# Designing a minibinder for a PqqD family protein

The target is a PqqD family protein from Bacillota, and the surface our binder covers consists of an exposed strand and the helices on either side. The binder, 90 residues long, starts with its first strand paired to that strand and a long helix lying nearby.

Target sequence: MKKNNNVISENYLERKPARPEGISWSADENGIVTLDIENTGAFNRIAQKLLKKPKVTHIHLDEIGSFVWPLLDGEKNIIELGKEVEKHFGEKANPLYERLAKYFQILDSYHFVEWK

Starting binder: DEEEEEEEEAFEEFFEDFLEATEEAIDEASKEDDDDDEDDFTVEIYLGLEYLENGKYMLTMVAYIIDGGKVKYKFRMMFYFEDEEEEEEQ

Predicted starting complex, target first:
């Protein structure tokens, strides 16, 4: 039985995610965020196995991720972030906190989030 | 605890498979040109998380291998997450 994938613990939603230092990023005119992941820790370690190293590597976030990324300042917890997401996306963000929790799990696995 | 470890392991395998597919695509793209500018490759990754139904989520990663401003390869990989929810149809 899976335990942590479906659980929104009271402590998890009060955690404060922050963008790691050293990850450059930008947003386009539609608000879509691109992360510059050349030389990031996780990709550097794995990229050392490649015979040919790409010059530039970018990750383009989806619409909800792009909205959230600029808000990650280490001062807002996930509850507060969820209120902003719901305000902007409405029903498209449902089920709100389950989606956010899964999204942050993905970012955490890539080392794209720090917890304050 | 063991279940948490299984999902992490499965996602790590997916991520390794994705990087391996990227490396293979880069190798294929470089075979078309004898020229030595192999460090001109860029990799553009599109990451999307979709809610499907009944607590099921799909992570999609789309990769483009670009050389000299031209897309040489494009591929897509998907990883499936599942939250615990009741299903009454079965």
């Amino acid at each position: 039985m899976k335990k942590n994938n479906n659980v929104i613990s009271e402590n998890y939603l009060e955690r404060k995610p922050a963008r790691p230092e050293g990850i450059s990023w930008s947003a386009d005119e539609n608000g879509i965020v691109t992360l510059d992941i050349e030389n990031t820790g996780a990709f550097n370690r794995i990229a050392q196995k490649l015979l040919k190293k790409p010059k530039v590597t970018h990750i383009h976030l989806d619409e909800i991720g792009s909205f959230v990324w600029p808000l990650l300042d280490g001062e807002k917890n996930i509850i507060e972030l969820g209120k902003e997401v719901e305000k902007h996306f409405g029903e498209k963000a449902n089920p709100l906190y389950e989606r956010l929790a899964k999204y942050f799990q993905i970012l955490d696995s890539y080392h794209f989030v720090e917890w304050k | 605890d063991e279940e948490e470890e299984e999902e992490e392991e499965a996602f790590e395998e997916f991520f390794e498979d994705f990087l391996e597919a990227t490396e293979e695509a880069i190798d294929e793209a470089s075979k078309e040109d004898d020229d030595d500018d192999e460090d001109d490759f860029t990799v553009e990754i599109y990451l999307g998380l979709e809610y499907l139904e009944n607590g099921k989520y799909m992570l999609t990663m789309v990769a483009y291998i670009i050389d000299g401003g031209k897309v040489k390869y494009k591929f897509r990989m998907m990883f499936y997450f599942e939250d615990e929810e009741e299903e009454e149809e079965q």

Every structure and binding outcome here is a model's prediction, not a measurement. Each variant is built on the best design so far and compared with it. Changes are always to the binder, and in each contact the binder's residue is named first.

1. Is the F15V/S30D/Y57R variant a stronger binder? No, it's predicted to be much weaker. On the helix, Val15 keeps Phe15's contact with target Tyr110 but no longer reaches Ile46. On the second strand, Arg57 forms a salt bridge with Glu98 but gives up Tyr57's packing against Glu98 and Arg99. Asp30 gains a salt bridge with Lys53, yet the new charge pairs apparently cannot replace the lost rings.

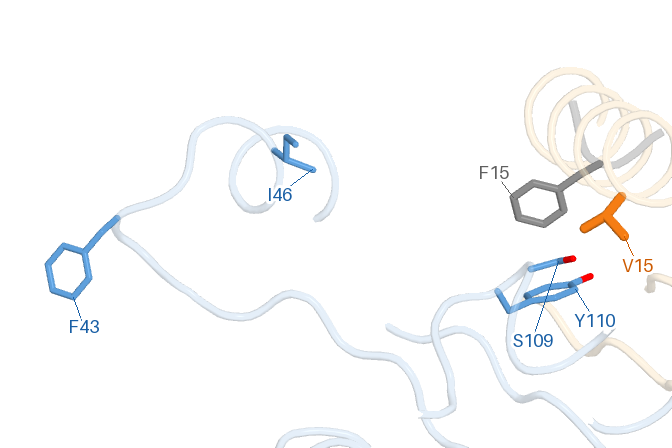
F15V near target Ile46, Ser109 and Tyr110, with the old side chain gray, the new one orange and target residues blue. The close-ups each come from a single predicted structure, whose polar contacts are dashed; the text follows the consensus of the predictions, so the two can differ.

2. Does E4K/Y57K/E84K weaken binding? Yes, the model expects a large loss. Lys57 trades contacts with Glu98 and Arg99 for one with Pro95, and Lys84 loses a loop's backbone hydrogen bond to Asn6. Position 4 has no lasting contact either way. A positive charge at 57 may sit poorly near the target's Arg99 and Lys102.

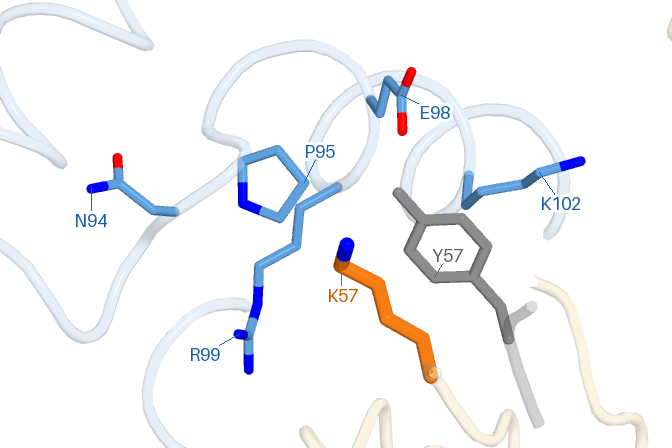
Y57K beside target Pro95, Glu98, Arg99 and Lys102.

3. Is the effect of E4K/E38Q positive, negative or null? About null, by prediction, so the starting design stays. Lys4 only grazes Val7, and Gln38 loosens a loop contact with Lys52. This suggests that the previous loss came from position 57 or 84.

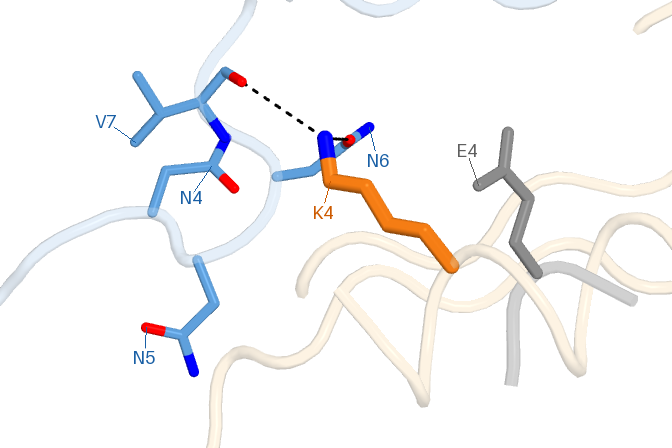
E4K near target Asn4, Asn6 and Val7.

4. Up, down or flat: binding after V43E/Y46F/E84D? Predicted binding is roughly flat, and nothing is kept. On the first strand, Glu43 preserves valine's packing and backbone pairing and adds a hydrogen bond to Thr57. Phe46 rests against His60 as tyrosine did, so the hydroxyl looks dispensable. Asp84's backbone hydrogen bond goes to Asn4 instead of Asn6.

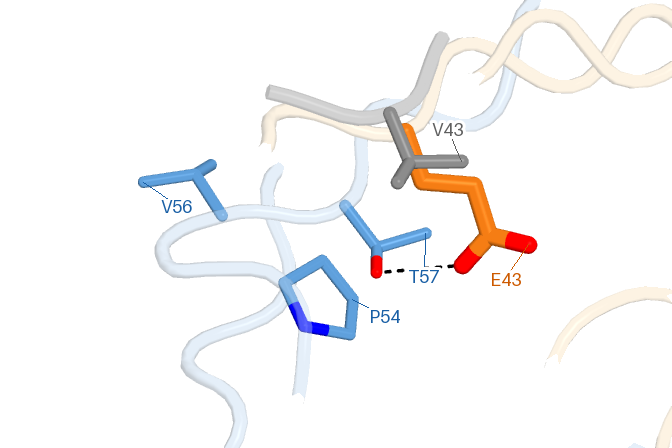
V43E beside target Pro54, Val56 and Thr57.

5. Does E3A/Y57W retain, exceed or fall short of the binding of the best design so far? It exceeds it in the model, and both changes carry forward. Trp57 keeps tyrosine's contacts with Glu98 and Arg99 and also reaches Pro95 and Lys102. Its broad ring suits proline and the carbon stems of these charged residues. Ala3 merely brushes Asn4, so tryptophan is the likelier cause, though it is not tested alone.

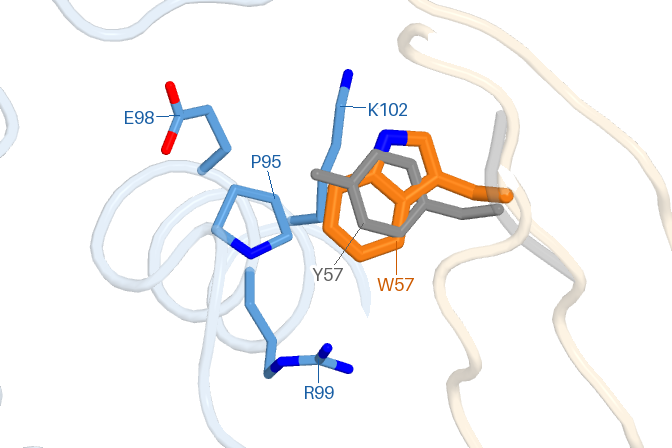
Y57W against target Pro95, Glu98, Arg99 and Lys102.

6. Is D1S/L47I/M61A a stronger binder? Yes, it's predicted to be stronger, and it becomes the best design so far. Position 1 remains free of steady contact, Ile47 keeps the backbone bonds to His60 and Asp62, and Ala61 gives up methionine's contact with Tyr110. Meanwhile Glu8 settles against Asp108, Glu12 against Tyr110 and Phe15 against Ile106, although Asp40 loses its hold on Lys55. Perhaps the smaller residue at 61 lets the helix seat better.

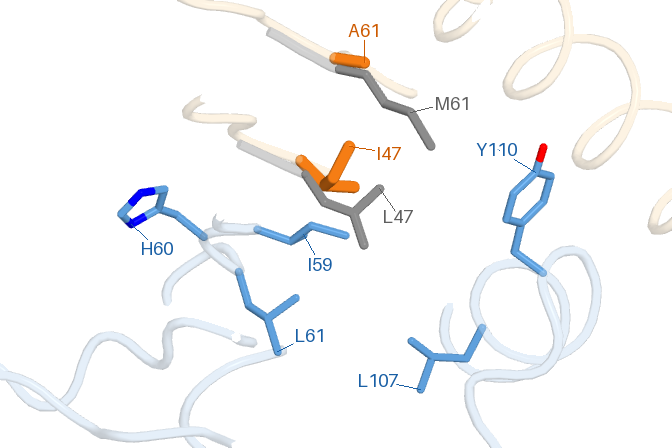
L47I and M61A with target Ile59, His60, Leu61 and Tyr110.

7. Might E4L/E38T/D40N make a weaker binder? Yes, weaker in the prediction. None of these helix and loop positions makes more than a glancing contact, before or after, so local contacts don't explain it. Further along the helix, Glu8 leaves Asp108 and Ser109, and Glu12 leaves Tyr110.

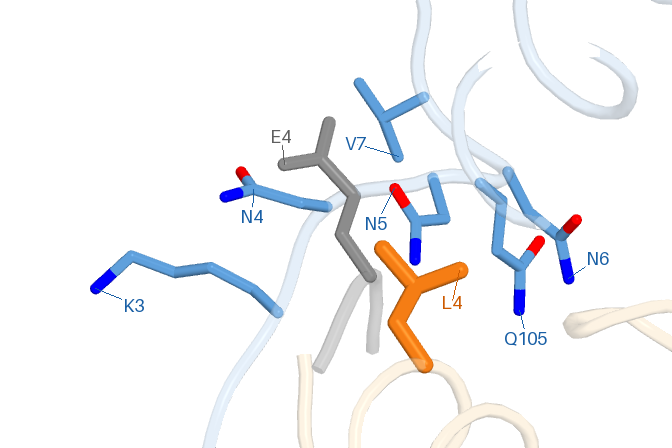
E4L near target Asn5, Asn6 and Gln105.

8. Is the effect of E4L/V43I positive, negative or null? The computed effect is negative. Leu4 finds no steady partner, while Ile43 keeps its backbone pairing and its contact with Pro54 but loses Thr57. The binder shifts, and the same Glu8 and Glu12 contacts disappear.

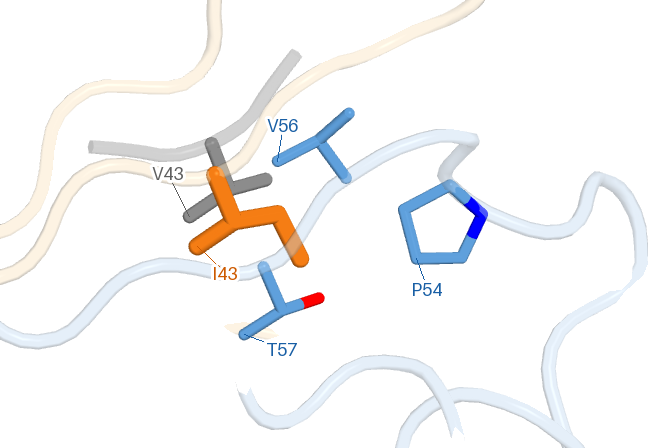
V43I beside target Pro54, Val56 and Thr57.

9. Up, down or flat after D27E/I45T/E86T? Down, the model says. Glu27 loses the helix's aspartate salt bridge to Lys53 despite having the same charge, so reach may matter. Thr45 keeps the strand pairing but offers Ile59 a smaller, more polar partner. Thr86 picks up Lys2, while Glu12 and Glu16 lose interactions with Tyr110.

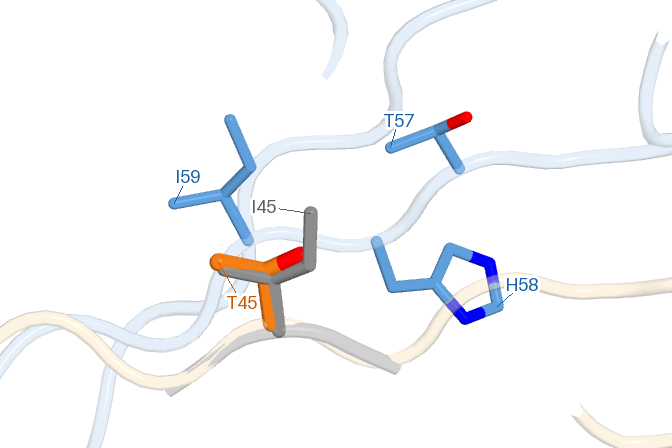
I45T opposite target Thr57, His58 and Ile59.

10. Does V43Q/E44T/D83H retain, exceed or fall short of the best design so far? Its predicted binding falls far short. Gln43 hydrogen-bonds to Thr57 but loses Pro54 and the backbone bond to Val56. Thr44 lies against His60 without glutamate's hydrogen bonds to His58 and His60. In the loop, His83 replaces a salt bridge to Lys102 with a hydrogen bond and packing. Any of these could contribute.

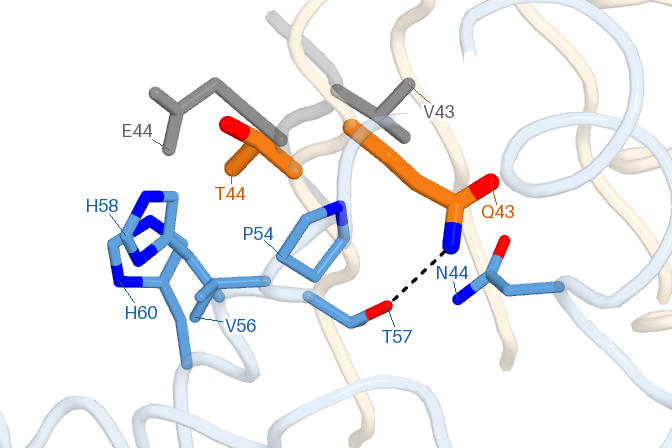
V43Q and E44T along target Pro54, Val56, Thr57, His58 and His60.

11. Is E8D/L19Y/E85L a stronger binder? No, it's expected to be far weaker. Leu19 nestles among target Ile46, Lys49, Leu50 and Tyr110. Tyr19 gains a hydrogen bond to Lys49's backbone but loses Ile46 and Tyr110, suggesting the ring fits this hydrophobic patch badly. The shorter Asp8 leaves Asp108 and Ser109, and Leu85 loses only faint loop contacts.

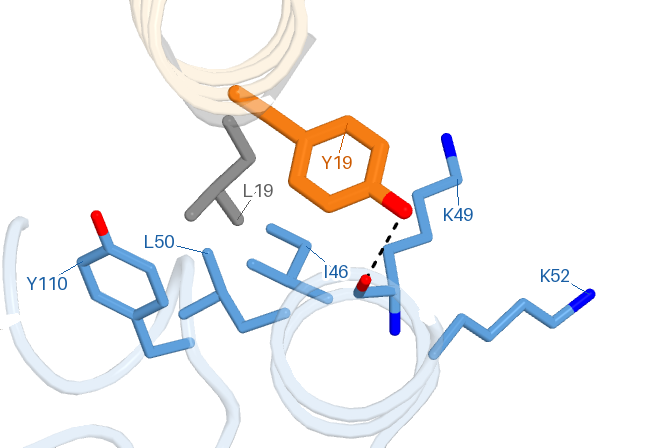
L19Y among target Ile46, Lys49, Leu50 and Tyr110.

12. Does E8D/Y46L/E86A weaken binding? Yes, the prediction is weaker. Leu46 still meets His60, and position 86 has no steady partner either way. Asp8 again leaves Asp108 and Ser109, and in both E8D variants Glu12 and Glu16 let go of Tyr110. Glutamate's length may help seat the helix, despite the like charge on target Asp108.

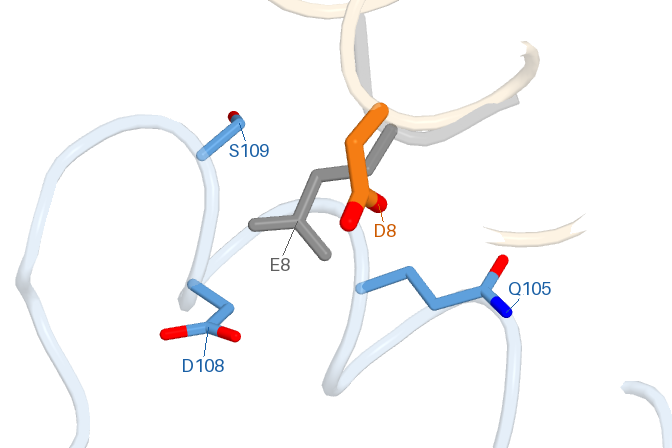
E8D near target Gln105, Asp108 and Ser109.

13. Is the effect of F15L/V43I positive, negative or null? Negative, as modelled. Leu15 holds Tyr110 but loses Ile106, so, like valine, it spans less than phenylalanine. Ile43 loses the backbone bond to Val56, the binder shifts, and Glu8 comes away from Asp108 and Ser109.

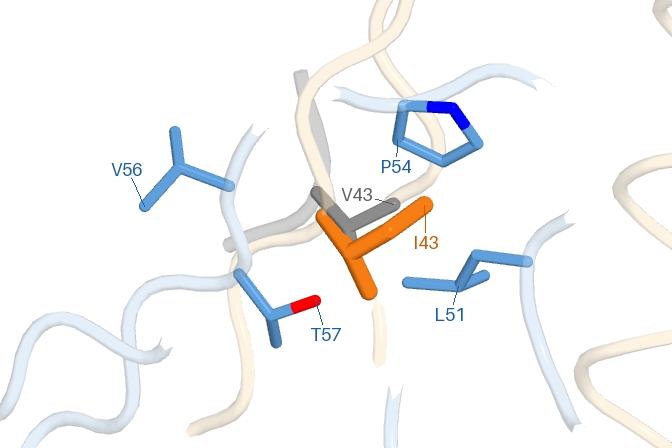
V43I with target Leu51, Pro54, Val56 and Thr57.

14. Up, down or flat after E7L/L59P/D83E? Predicted binding is sharply down. Glu7 and Asp83 both form salt bridges with Lys102, and neither replacement does, although Leu7 finds Val7 and Gln105. Pro59 still touches Ile106, but proline lacks a backbone NH and may disturb the binder's second strand.

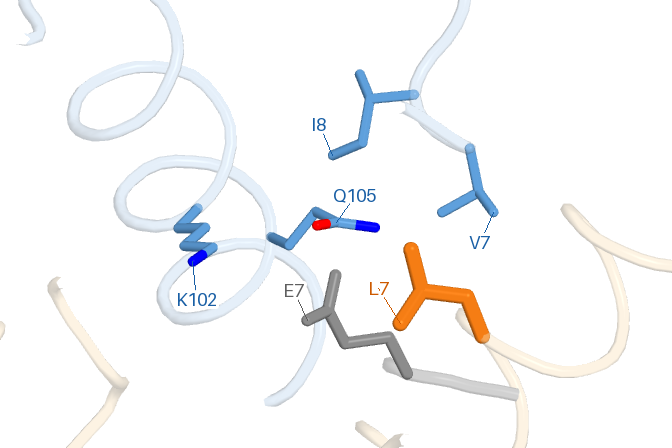
E7L near target Val7, Lys102 and Gln105.

15. Does T22I/V43I/E88I retain, exceed or fall short of the best design so far? It falls short in the model. Ile22 meets Leu50 as threonine did, and position 88 stays unengaged. Ile43 keeps its backbone bonds but loses Pro54 and Thr57. Every V43I variant also loses Glu8's contacts, which casts suspicion on isoleucine. Since glutamate was tolerated earlier, shape may matter more than size.

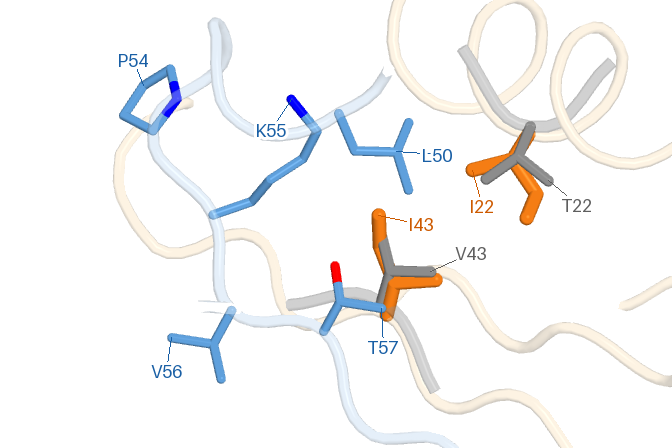
V43I and T22I with target Leu50, Pro54, Val56 and Thr57.

16. Is Y46Q/L49M a stronger binder? No, it's predicted to be much weaker. Gln46 still touches His60, though without a ring to lay against it. Further along the strand, Met49 keeps Asp62 and Lys102 and gains Tyr103, but loses Ile106 and a backbone hydrogen bond to Arg99. Leucine's compact branch may fit better here.

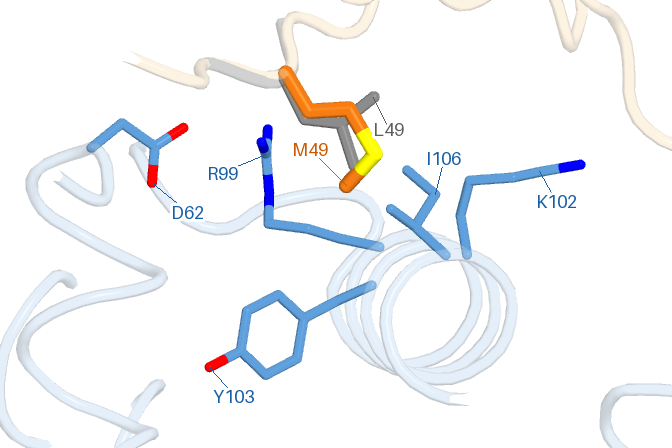
L49M among target Asp62, Arg99, Lys102, Tyr103 and Ile106.

The best design overall is variant 6, carrying D1S/E3A/L47I/Y57W/M61A. It is predicted to bind far better than the start, with a confidently modelled interface.

Final binder: SEAEEEEEEAFEEFFEDFLEATEEAIDEASKEDDDDDEDDFTVEIYIGLEYLENGKWMLTAVAYIIDGGKVKYKFRMMFYFEDEEEEEEQ

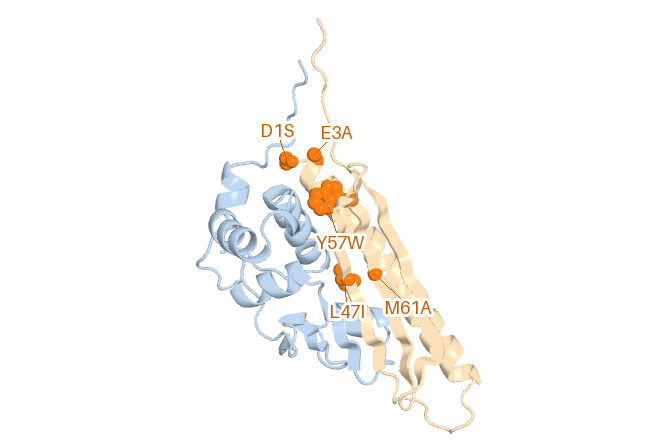
The final complex, with the target pale blue, the binder pale orange and side chains that differ from the start as orange spheres.

So what does this target want? Because changes came in groups, the preferences are inferences. The predictions favor a binder strand paired with the target from Lys55 to Asp62, carrying Val43, Glu44 for the target's histidines, Ile45, an aromatic ring at 46, Ile47 and Leu49. They favor binder Phe15 and Leu19 over the target's hydrophobic Ile46, Leu50, Ile106 and Tyr110, with a small residue at binder position 61. Binder position 57 does best with tryptophan, spread from target Pro95 to Lys102.

Around these, the models favor acidic binder residues: Glu7 and Asp83 for target Lys102, Glu12 and Glu16 for Arg45, Asp27 for Lys53, and Glu8 against Asp108 and Ser109. They disfavor variants with a positive charge at binder position 57, a smaller residue at 15, tyrosine at 19, isoleucine at 43, methionine at 49 or proline at 59, and variants that swap aspartate and glutamate at 8, 27 or 83.